Side-chain swaps in an antibody Fv against UPF0237 protein IPN18_08735

The surface covered by the binder was a largely acidic patch, formed by parts of helices and strands and the loops beside them. It belonged to UPF0237 protein IPN18_08735 from the Bacteroidota/Chlorobiota group, of which the sequence used may be one domain.

Target sequence: MIRDYVEKEIANRHGGSLPTEKFEGRVIITAFGINKPGIVAKITGSLAEMEIDLQDISQKIMQNFFTLIMIVDITSSPRNLKEVQEELARVGKELTIKIYAQHEDIFQYMFRI

Starting Fv: VH: QVQLVESGGGVVQPGRSLRLSCAASGFTFSRSRMHWVRQAPGKGLEWVAVINPNPNKISYIESVKGRFTISRDNSKNTLYLQMNSLRVEDTAVYYCALADKDHSGSIDNWGQGTLVTVSS VL: DVVMTQSPLSLAVTLGQPASISCRSTQSFSPSQAKYSLNWFQQRPGQSPRRLIYKASERASGVPDRFSGSESGTDFTLKISRVEAEDVGLYYCMQGYRMKGTFGQGTKVEIK

Folding the sequences together gives this model.
């Protein structure tokens, strides 16, 4: 269910299909939780501090829940994916939400089954 | 066992061109960020250019923009620096440098350097 | 425009005594942002540079534990606890930012 939604949203951003070009620094960030003011601002502020380029963002709010999908480029960041995941986990704990980050390749493999 | 071997340095007149090469081995070149760093005789280190792997994002110091072109050939494990419109202030030892795979804000390995002298 | 300032530019040290080199940026980075791209390199006479410290305080492989790095905000320090003859040379900090690097002016360490 969530995998299919995320794949469809990414495909919609790329003209109806998943990207086929390998892009070493492309990371998919997903976040879920109870909606409250300032969530997106806090997450994007953390991306800026980590020198991560935001390429695309999609947010959907359903009643008091939100979902967030971000496509980012970490190639300019001094942090590796593990260090990015650690910081986003800290931000998620502070905001009482779940934030995940995966390389595009790993994300695709994990959710194609 | 990382090896970086620069070549192509020499003496040239101002306004001429040179192409530097860096032969790489002992690591996965096609997935590596690579730098050029130079050092004028008796002076400090100066970062010159960087090229990321896929996608190939590129940056230069301001003083070489429009004159120098960094490039790579992954099939030959070779990094290049095309230097056009050379100036006397470009005189330096040029180092090929490998970024740290896990800490990309750092440089892990340096080559031996190749000397470029620009003089009349 | 990032400018890195090293101090001192020259340092004469008695064998076995400590040495300390500082480095800071003219650009306002957050401490976390600066730390992740702050590096120290050693260049012995006639040799290529080699990495000593990355992420402000992490020793590179093969670097003796007499070398240490520390930070206070965005001011960074390289320390050599007991200088040895092989430590003669030039020392550079480098601040990374968006894939670019900026070196300090260098510090020459000599044995007196």
């Amino acid at each position: 269910m969530i995998r299919d939604y995320v794949e469809k949203e990414i495909a919609n951003r790329h003209g109806g299909s998943l990207p086929t070009e390998k892009f070493e620094g492309r990371v998919i960030i997903t976040a879920f939780g109870i909606n409250k003011p300032g969530i997106v601002a806090k997450i994007t502020g953390s991306l800026a501090e980590m020198e991560i380029d935001l390429q695309d963002i999609s947010q959907k709010i359903m009643q008091n829940f939100f979902t967030l999908i971000m496509i980012v480029d970490i190639t300019s960041s001094p942090r590796n994916l593990k260090e990015v995941q650690e910081e986003l986990a800290r931000v998620g704990k502070e905001l009482t939400i779940k934030i995940y980050a995966q390389h595009e390749d790993i994300f695709q493999y994990m959710f194609r089954i | 066992q990382v090896q970086l071997v620069e070549s192509g340095g020499g003496v040239v007149q101002p306004g001429r061109s040179l192409r530097l090469s860096c032969a790489a081995s002992g690591f996965t070149f096609s997935r590596s960020r690579m730098h050029w760093v130079r050092q004028a005789p008796g002076k400090g280190l100066e970062w010159v250019a960087v090229i990321n792997p896929n996608p190939n994002k590129i940056s230069y110091i301001e003083s070489v923009k429009g004159r120098f072109t960094i490039s790579r050939d992954n099939s030959k494990n070779t990094l290049y620096l095309q230097m056009n419109s050379l100036r006397v202030e470009d005189t330096a030892v040029y180092y090929c440098a490998l970024a740290d795979k896990d800490h990309s804000g750092s440089i892990d390995n340096w080559g031996q350097g190749t000397l470029v002298t620009v003089s009349s | 425009d990032v400018v890195m300032t090293q101090s001192p530019l020259s340092l004469a040290v008695t064998l076995g005594q400590p040495a300390s080199i500082s480095c800071r940026s003219t650009q306002s980075f957050s401490p976390s942002q600066a730390k992740y791209s702050l590096n120290w390199f050693q260049q012995r006479p006639g040799q290529s540079p080699r990495r000593l410290i990355y992420k402000a305080s992490e020793r590179a492989s093969g670097v003796p534990d007499r070398f240490s790095g520390s930070e206070s905000g965005t001011d960074f320090t390289l320390k050599i606890s007991r200088v040895e003859a092989e430590d003669v040379g030039l020392y550079y900090c480098m601040q990374g930012y968006r894939m670019k690097g900026t070196f300090g002016q260098g510090t020459k360490v000599e044995i007196k």

Residues were numbered sequentially along each chain, without an antibody numbering scheme. Every structure and every change in binding described here was computed, and none was measured. Each variant was built on the baseline, the best design up to that point, and compared with it.

At the start, light-chain loops lay against target E49, E51, D53, S76, P78, R79 and E83, while heavy-chain loops reached target F23, D53, D73, T75, S77 and N80.

1. Heavy-chain N54H/D102Q with light-chain R98N was predicted to bind far worse and was dropped. Light-chain R98 had formed a salt bridge with target D53, which a short, neutral asparagine could not reproduce. Heavy-chain D102 had hydrogen-bonded through its backbone to target N80, while heavy-chain N54 only grazed target K22 and E24. No reliable pose emerged, so the lost charge pair was just one possible cause.

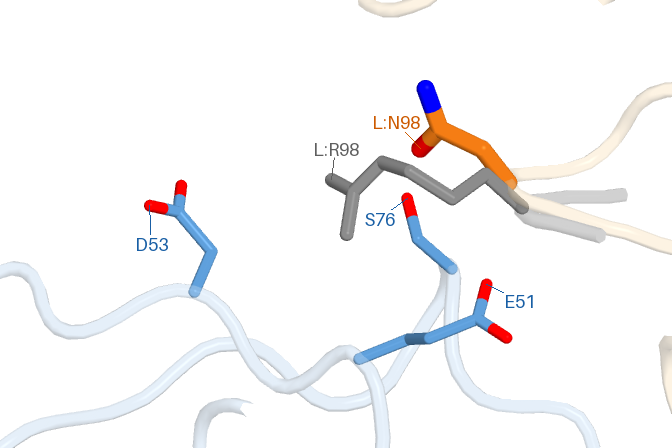
Light-chain R98N with target E51, D53 and S76; close-ups show the old side chain in gray, the new in orange and target residues in blue. Dashes in these pictures mark polar contacts in a single prediction; only those that persist from model to model count as bonds in the text.

2. With heavy-chain D102L and light-chain S32G/Q33A, predicted affinity fell sharply, and the baseline stood. Light-chain S32 had hydrogen-bonded to target R79, and light-chain Q33 had lightly brushed target E49 and E51. The swaps stripped polar groups from a loop facing charged residues and put a hydrophobic leucine near target N80. Either might have hurt, but the variant could not be placed with any certainty.

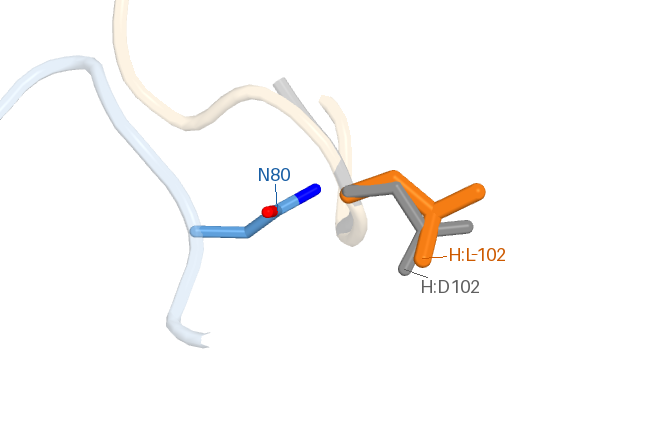
Heavy-chain D102L, laid onto the baseline pose, beside target N80.

3. Heavy-chain R31V with light-chain S30P/M99V scored far below the baseline and gave no dependable binding mode. Light-chain S30 had hydrogen-bonded to target E49, light-chain M99 had rested against target S76, and heavy-chain R31 had no lasting partner. Proline offers no hydrogen-bond donor and restricts the backbone, while valine has less reach than methionine, so either light-chain swap could have contributed.

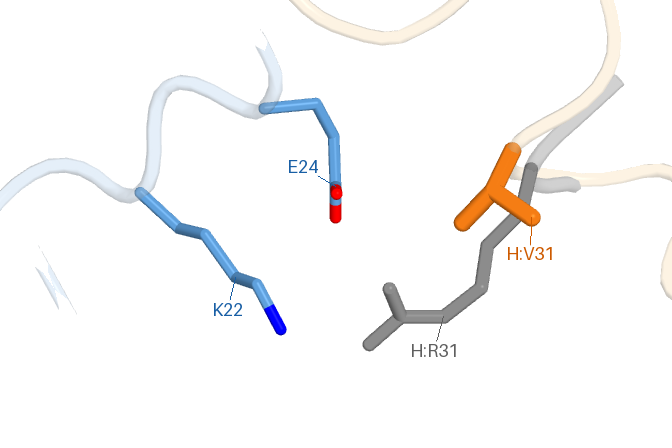
Heavy-chain R31V, laid onto the baseline pose, with target K22 and E24.

4. Predicted affinity rose with heavy-chain R31S and light-chain F29R, and this variant became the baseline. Light-chain F29 had made no stable contact, whereas the arginine formed a salt bridge with target E51. Heavy-chain position 31 lacked a regular partner before and after. Elsewhere, heavy-chain P53 settled against target E24, light-chain Q33 hydrogen-bonded to the backbone of target E49, and light-chain R98 bonded to target S76, which light-chain M99 left. A positive charge beside the acidic patch was the likeliest explanation, although neither swap was tested alone.

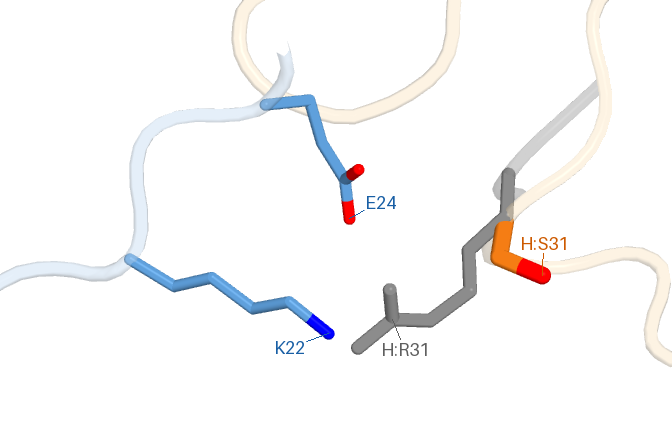
Heavy-chain R31S with target K22 and E24.

5. Light-chain Y36L/R98S was predicted to bind much worse, and neither swap was kept. Light-chain Y36 had lain across target P78, R79 and E83, and light-chain R98 had paired with target D53 while bonding to and leaning on target S76. Leucine lacks the broad ring and serine the charge and length, which may explain why the complex had no well-defined arrangement.

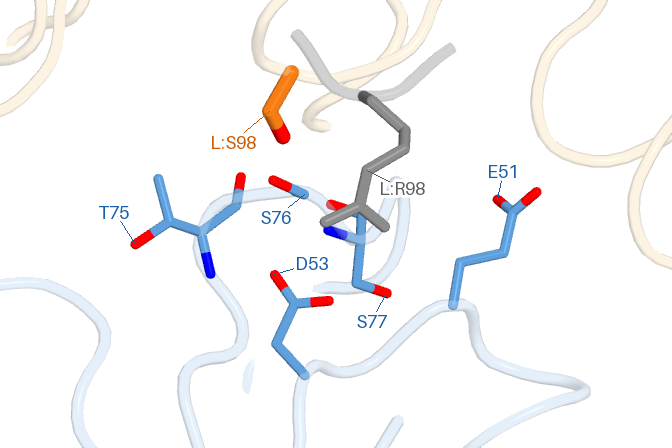
Light-chain R98S, laid onto the baseline pose, with target E51, D53, T75, S76 and S77.

6. The light-chain swaps Y36H/K55H/Y97L lowered predicted affinity greatly and were discarded. Besides the Y36 packing, they disturbed the salt bridge from light-chain K55 to target E83 and the contact of light-chain Y97 with target E51. Histidine is smaller than tyrosine and, being mostly uncharged at neutral pH, a poor substitute for lysine. Without a trustworthy pose, these effects could not be separated.

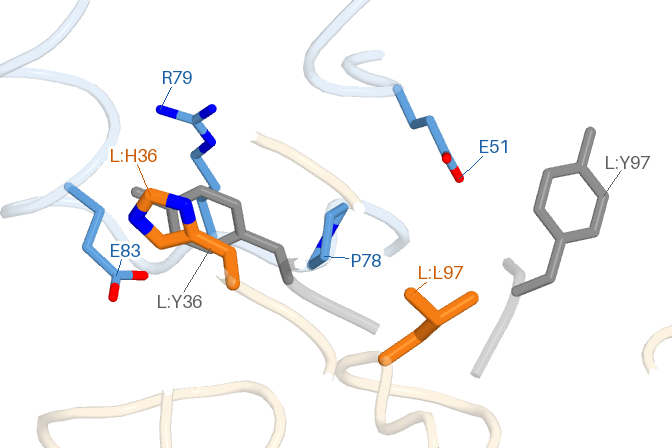
Light-chain Y36H and Y97L with target E51, P78, R79 and E83.

7. Heavy-chain G105P with light-chain Q33L/R98E also scored far below the baseline, with its placement unresolved. Light-chain Q33 had hydrogen-bonded to the backbone of target A48 and E49 and packed against target E49 and E51; a leucine side chain cannot form such bonds. Glutamate at light-chain position 98 would probably repel target D53. Heavy-chain G105 had only skimmed target P78, but proline could have distorted its loop.

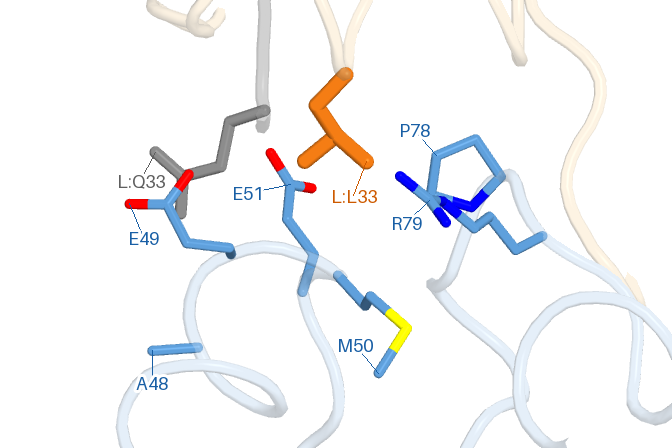
Light-chain Q33L with target A48, E49, M50, E51, P78 and R79.

8. For heavy-chain N54K/P55T, predicted affinity fell steeply, and the baseline was retained. Heavy-chain N54 had shared a backbone hydrogen bond with target E24, and heavy-chain P55 had packed against target F23. In a shifted pose, the lysine formed a salt bridge with target E24, the threonine bonded to target S76, and both touched target T75. Heavy-chain R33 traded the backbone of target T75 for a salt bridge with target E51, heavy-chain K57 paired with target D53 but lost D73, and heavy-chain P53 left target E24. The new contacts apparently did not make up for the displacement.

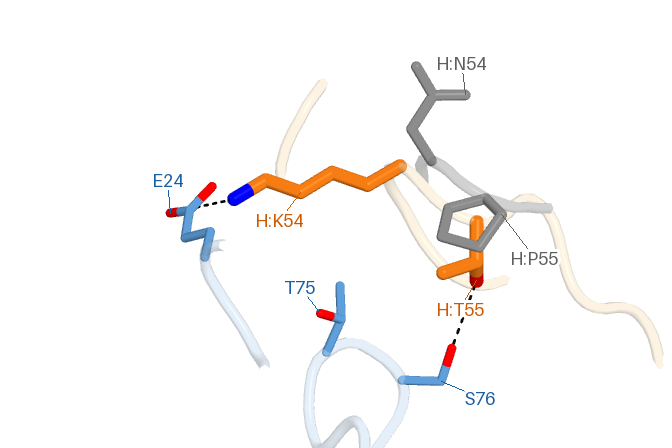
Heavy-chain N54K and P55T with target E24, T75 and S76, the old binder laid onto the new pose.

9. Heavy-chain D102E with light-chain Y36V was predicted to bind far worse and was set aside. Glutamate preserved the charge near target N80 while lengthening the side chain, and valine was probably too small to span target P78, R79 and E83 as tyrosine had. The model settled on no clear pose, leaving the responsibility of each swap open.

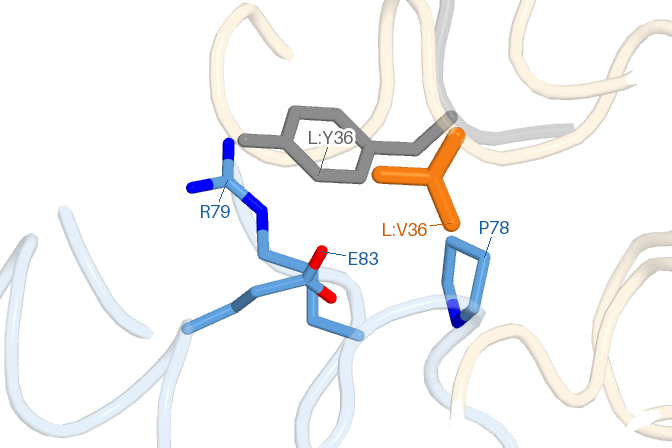
Light-chain Y36V, laid onto the baseline pose, with target P78, R79 and E83.

10. Heavy-chain S31R/N54R/P55V scored above the baseline and replaced it. The restored heavy-chain R31 just reached target E24, heavy-chain R54 bonded to the backbone of target K22 instead of E24, and the valine gave up the proline's contact with target F23. Across the interface, light-chain Q33 exchanged its bonds to the backbone of target A48 and E49 for packing against target M50 and bonds to target E51 and R79, while light-chain S32 released R79. The benefit may have been indirect, since the swapped residues themselves gained little.

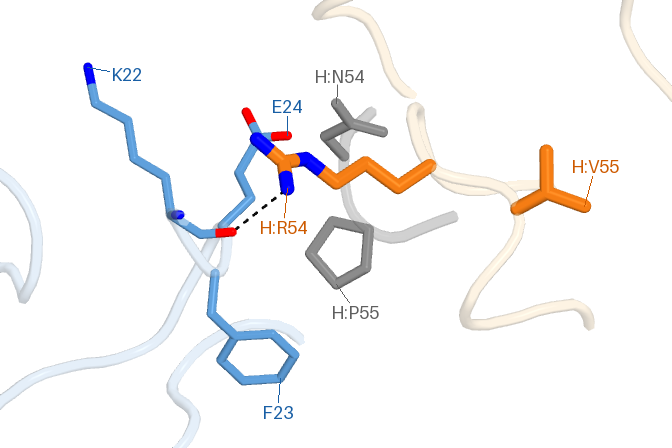
Heavy-chain N54R and P55V with target K22, F23 and E24.

11. Heavy-chain N52T/R54N with light-chain G96A was predicted to bind better, and all were carried forward. Heavy-chain position 52 remained in glancing contact with target T75, the return to asparagine at heavy-chain position 54 removed the bond to target K22, and light-chain position 96 still had no consistent partner. The contacts did not explain the improvement.

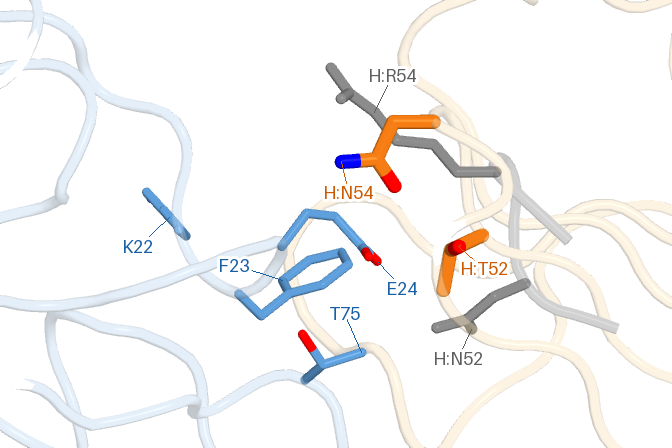
Heavy-chain R54N and N52T with target K22, F23, E24 and T75.

12. Predicted affinity dropped far below the baseline with heavy-chain T52S/D102T, which was not kept. The serine lost the faint contact with target T75, while the threonine retained the backbone hydrogen bond to target N80. Light-chain Q33 gave up its contacts with target M50 and its bond to target E51, returning to the backbone of target E49. Preserving the N80 bond was thus insufficient; the aspartate side chain may have supported its loop, though the serine swap could equally have mattered.

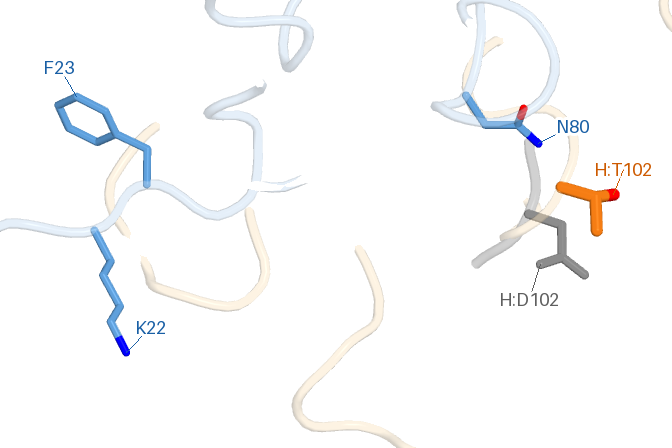
Heavy-chain D102T with target K22, F23 and N80.

13. Heavy-chain N54K with light-chain Q33P/G101S was predicted to bind much worse, leaving the baseline unchanged. Light-chain Q33 had engaged target M50, E51 and R79, but in the different pose that resulted, the proline merely grazed target E87. The lysine, unlike the unengaged asparagine, paired with target D73 and lay against target T75. Light-chain position 101 had no persistent contact in either form. As in variant 8, a new salt bridge from this lysine accompanied a changed pose and did not offset the losses.

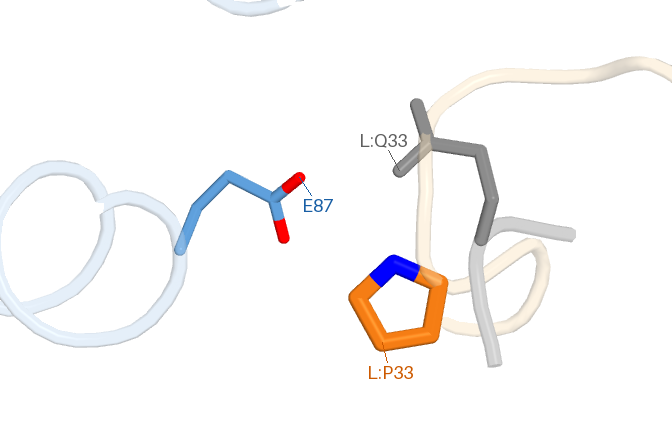
Light-chain Q33P with target E87, the old binder laid onto the new pose.

14. Heavy-chain R31Y with light-chain Q33E/Y36N scored far below the baseline and yielded no credible pose. Heavy-chain R31 had held no regular contact. Glutamate at light-chain position 33 removed the amide donor and would bring negative charge near target E49 and E51, while asparagine at light-chain position 36 removed the ring covering target P78, R79 and E83. Both were plausible liabilities.

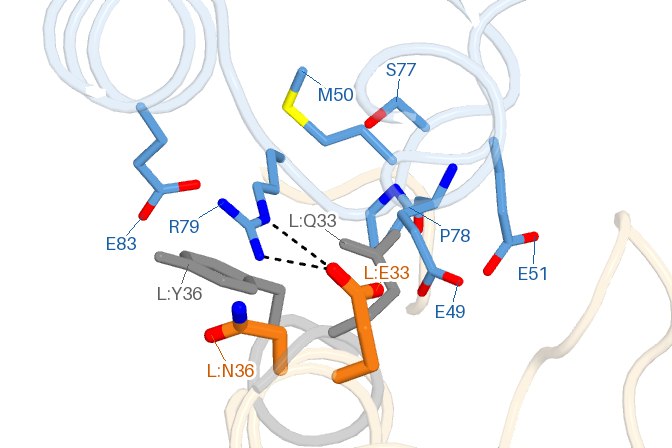
Light-chain Q33E and Y36N with target E49, M50, E51, S77, P78, R79 and E83.

The best design overall was variant 11, which differed from the start by heavy-chain N52T/P55V and light-chain F29R/G96A. It was predicted to bind far better than the starting Fv, and its interface was modelled with confidence.

Final Fv: VH: QVQLVESGGGVVQPGRSLRLSCAASGFTFSRSRMHWVRQAPGKGLEWVAVITPNVNKISYIESVKGRFTISRDNSKNTLYLQMNSLRVEDTAVYYCALADKDHSGSIDNWGQGTLVTVSS VL: DVVMTQSPLSLAVTLGQPASISCRSTQSRSPSQAKYSLNWFQQRPGQSPRRLIYKASERASGVPDRFSGSESGTDFTLKISRVEAEDVGLYYCMQAYRMKGTFGQGTKVEIK

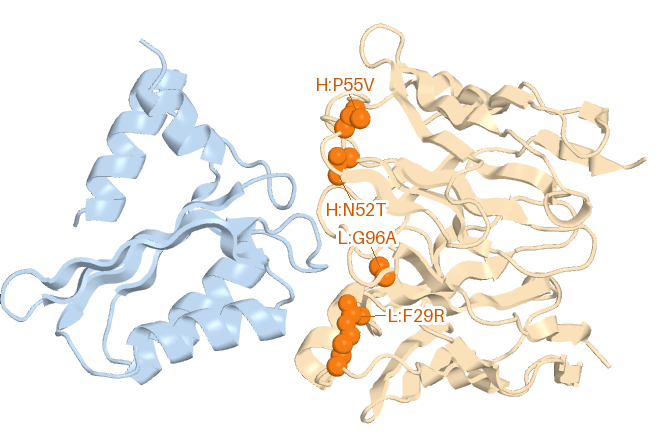
The final complex, with the target in pale blue, the binder in pale orange and side chains that differ from the start as orange spheres.

The predictions favored long, positively charged side chains facing the target's acids: light-chain R29 at E51, light-chain R98 at D53, light-chain K55 at E83 and heavy-chain K57 at D53 and D73. They also favored tyrosines for packing, light-chain Y36 across target P78, R79 and E83 and light-chain Y97 against target E51. Neutral polar groups suited light-chain S30, at target E49, and light-chain Q33, at target M50, E51 and R79. Heavy-chain R33, S104 and D102 held the target loop at T75, S77 and N80 respectively, through hydrogen bonds involving backbone atoms.

Because swaps always came in groups, the cautions were inferences. The predictions argued against replacing heavy-chain D102, shrinking light-chain Y36, neutralizing or reversing the charge of light-chain R98, and giving up the amide of light-chain Q33. They also disfavored new prolines in the binding loops and lysine at heavy-chain position 54, where added salt bridges came with a displaced binder.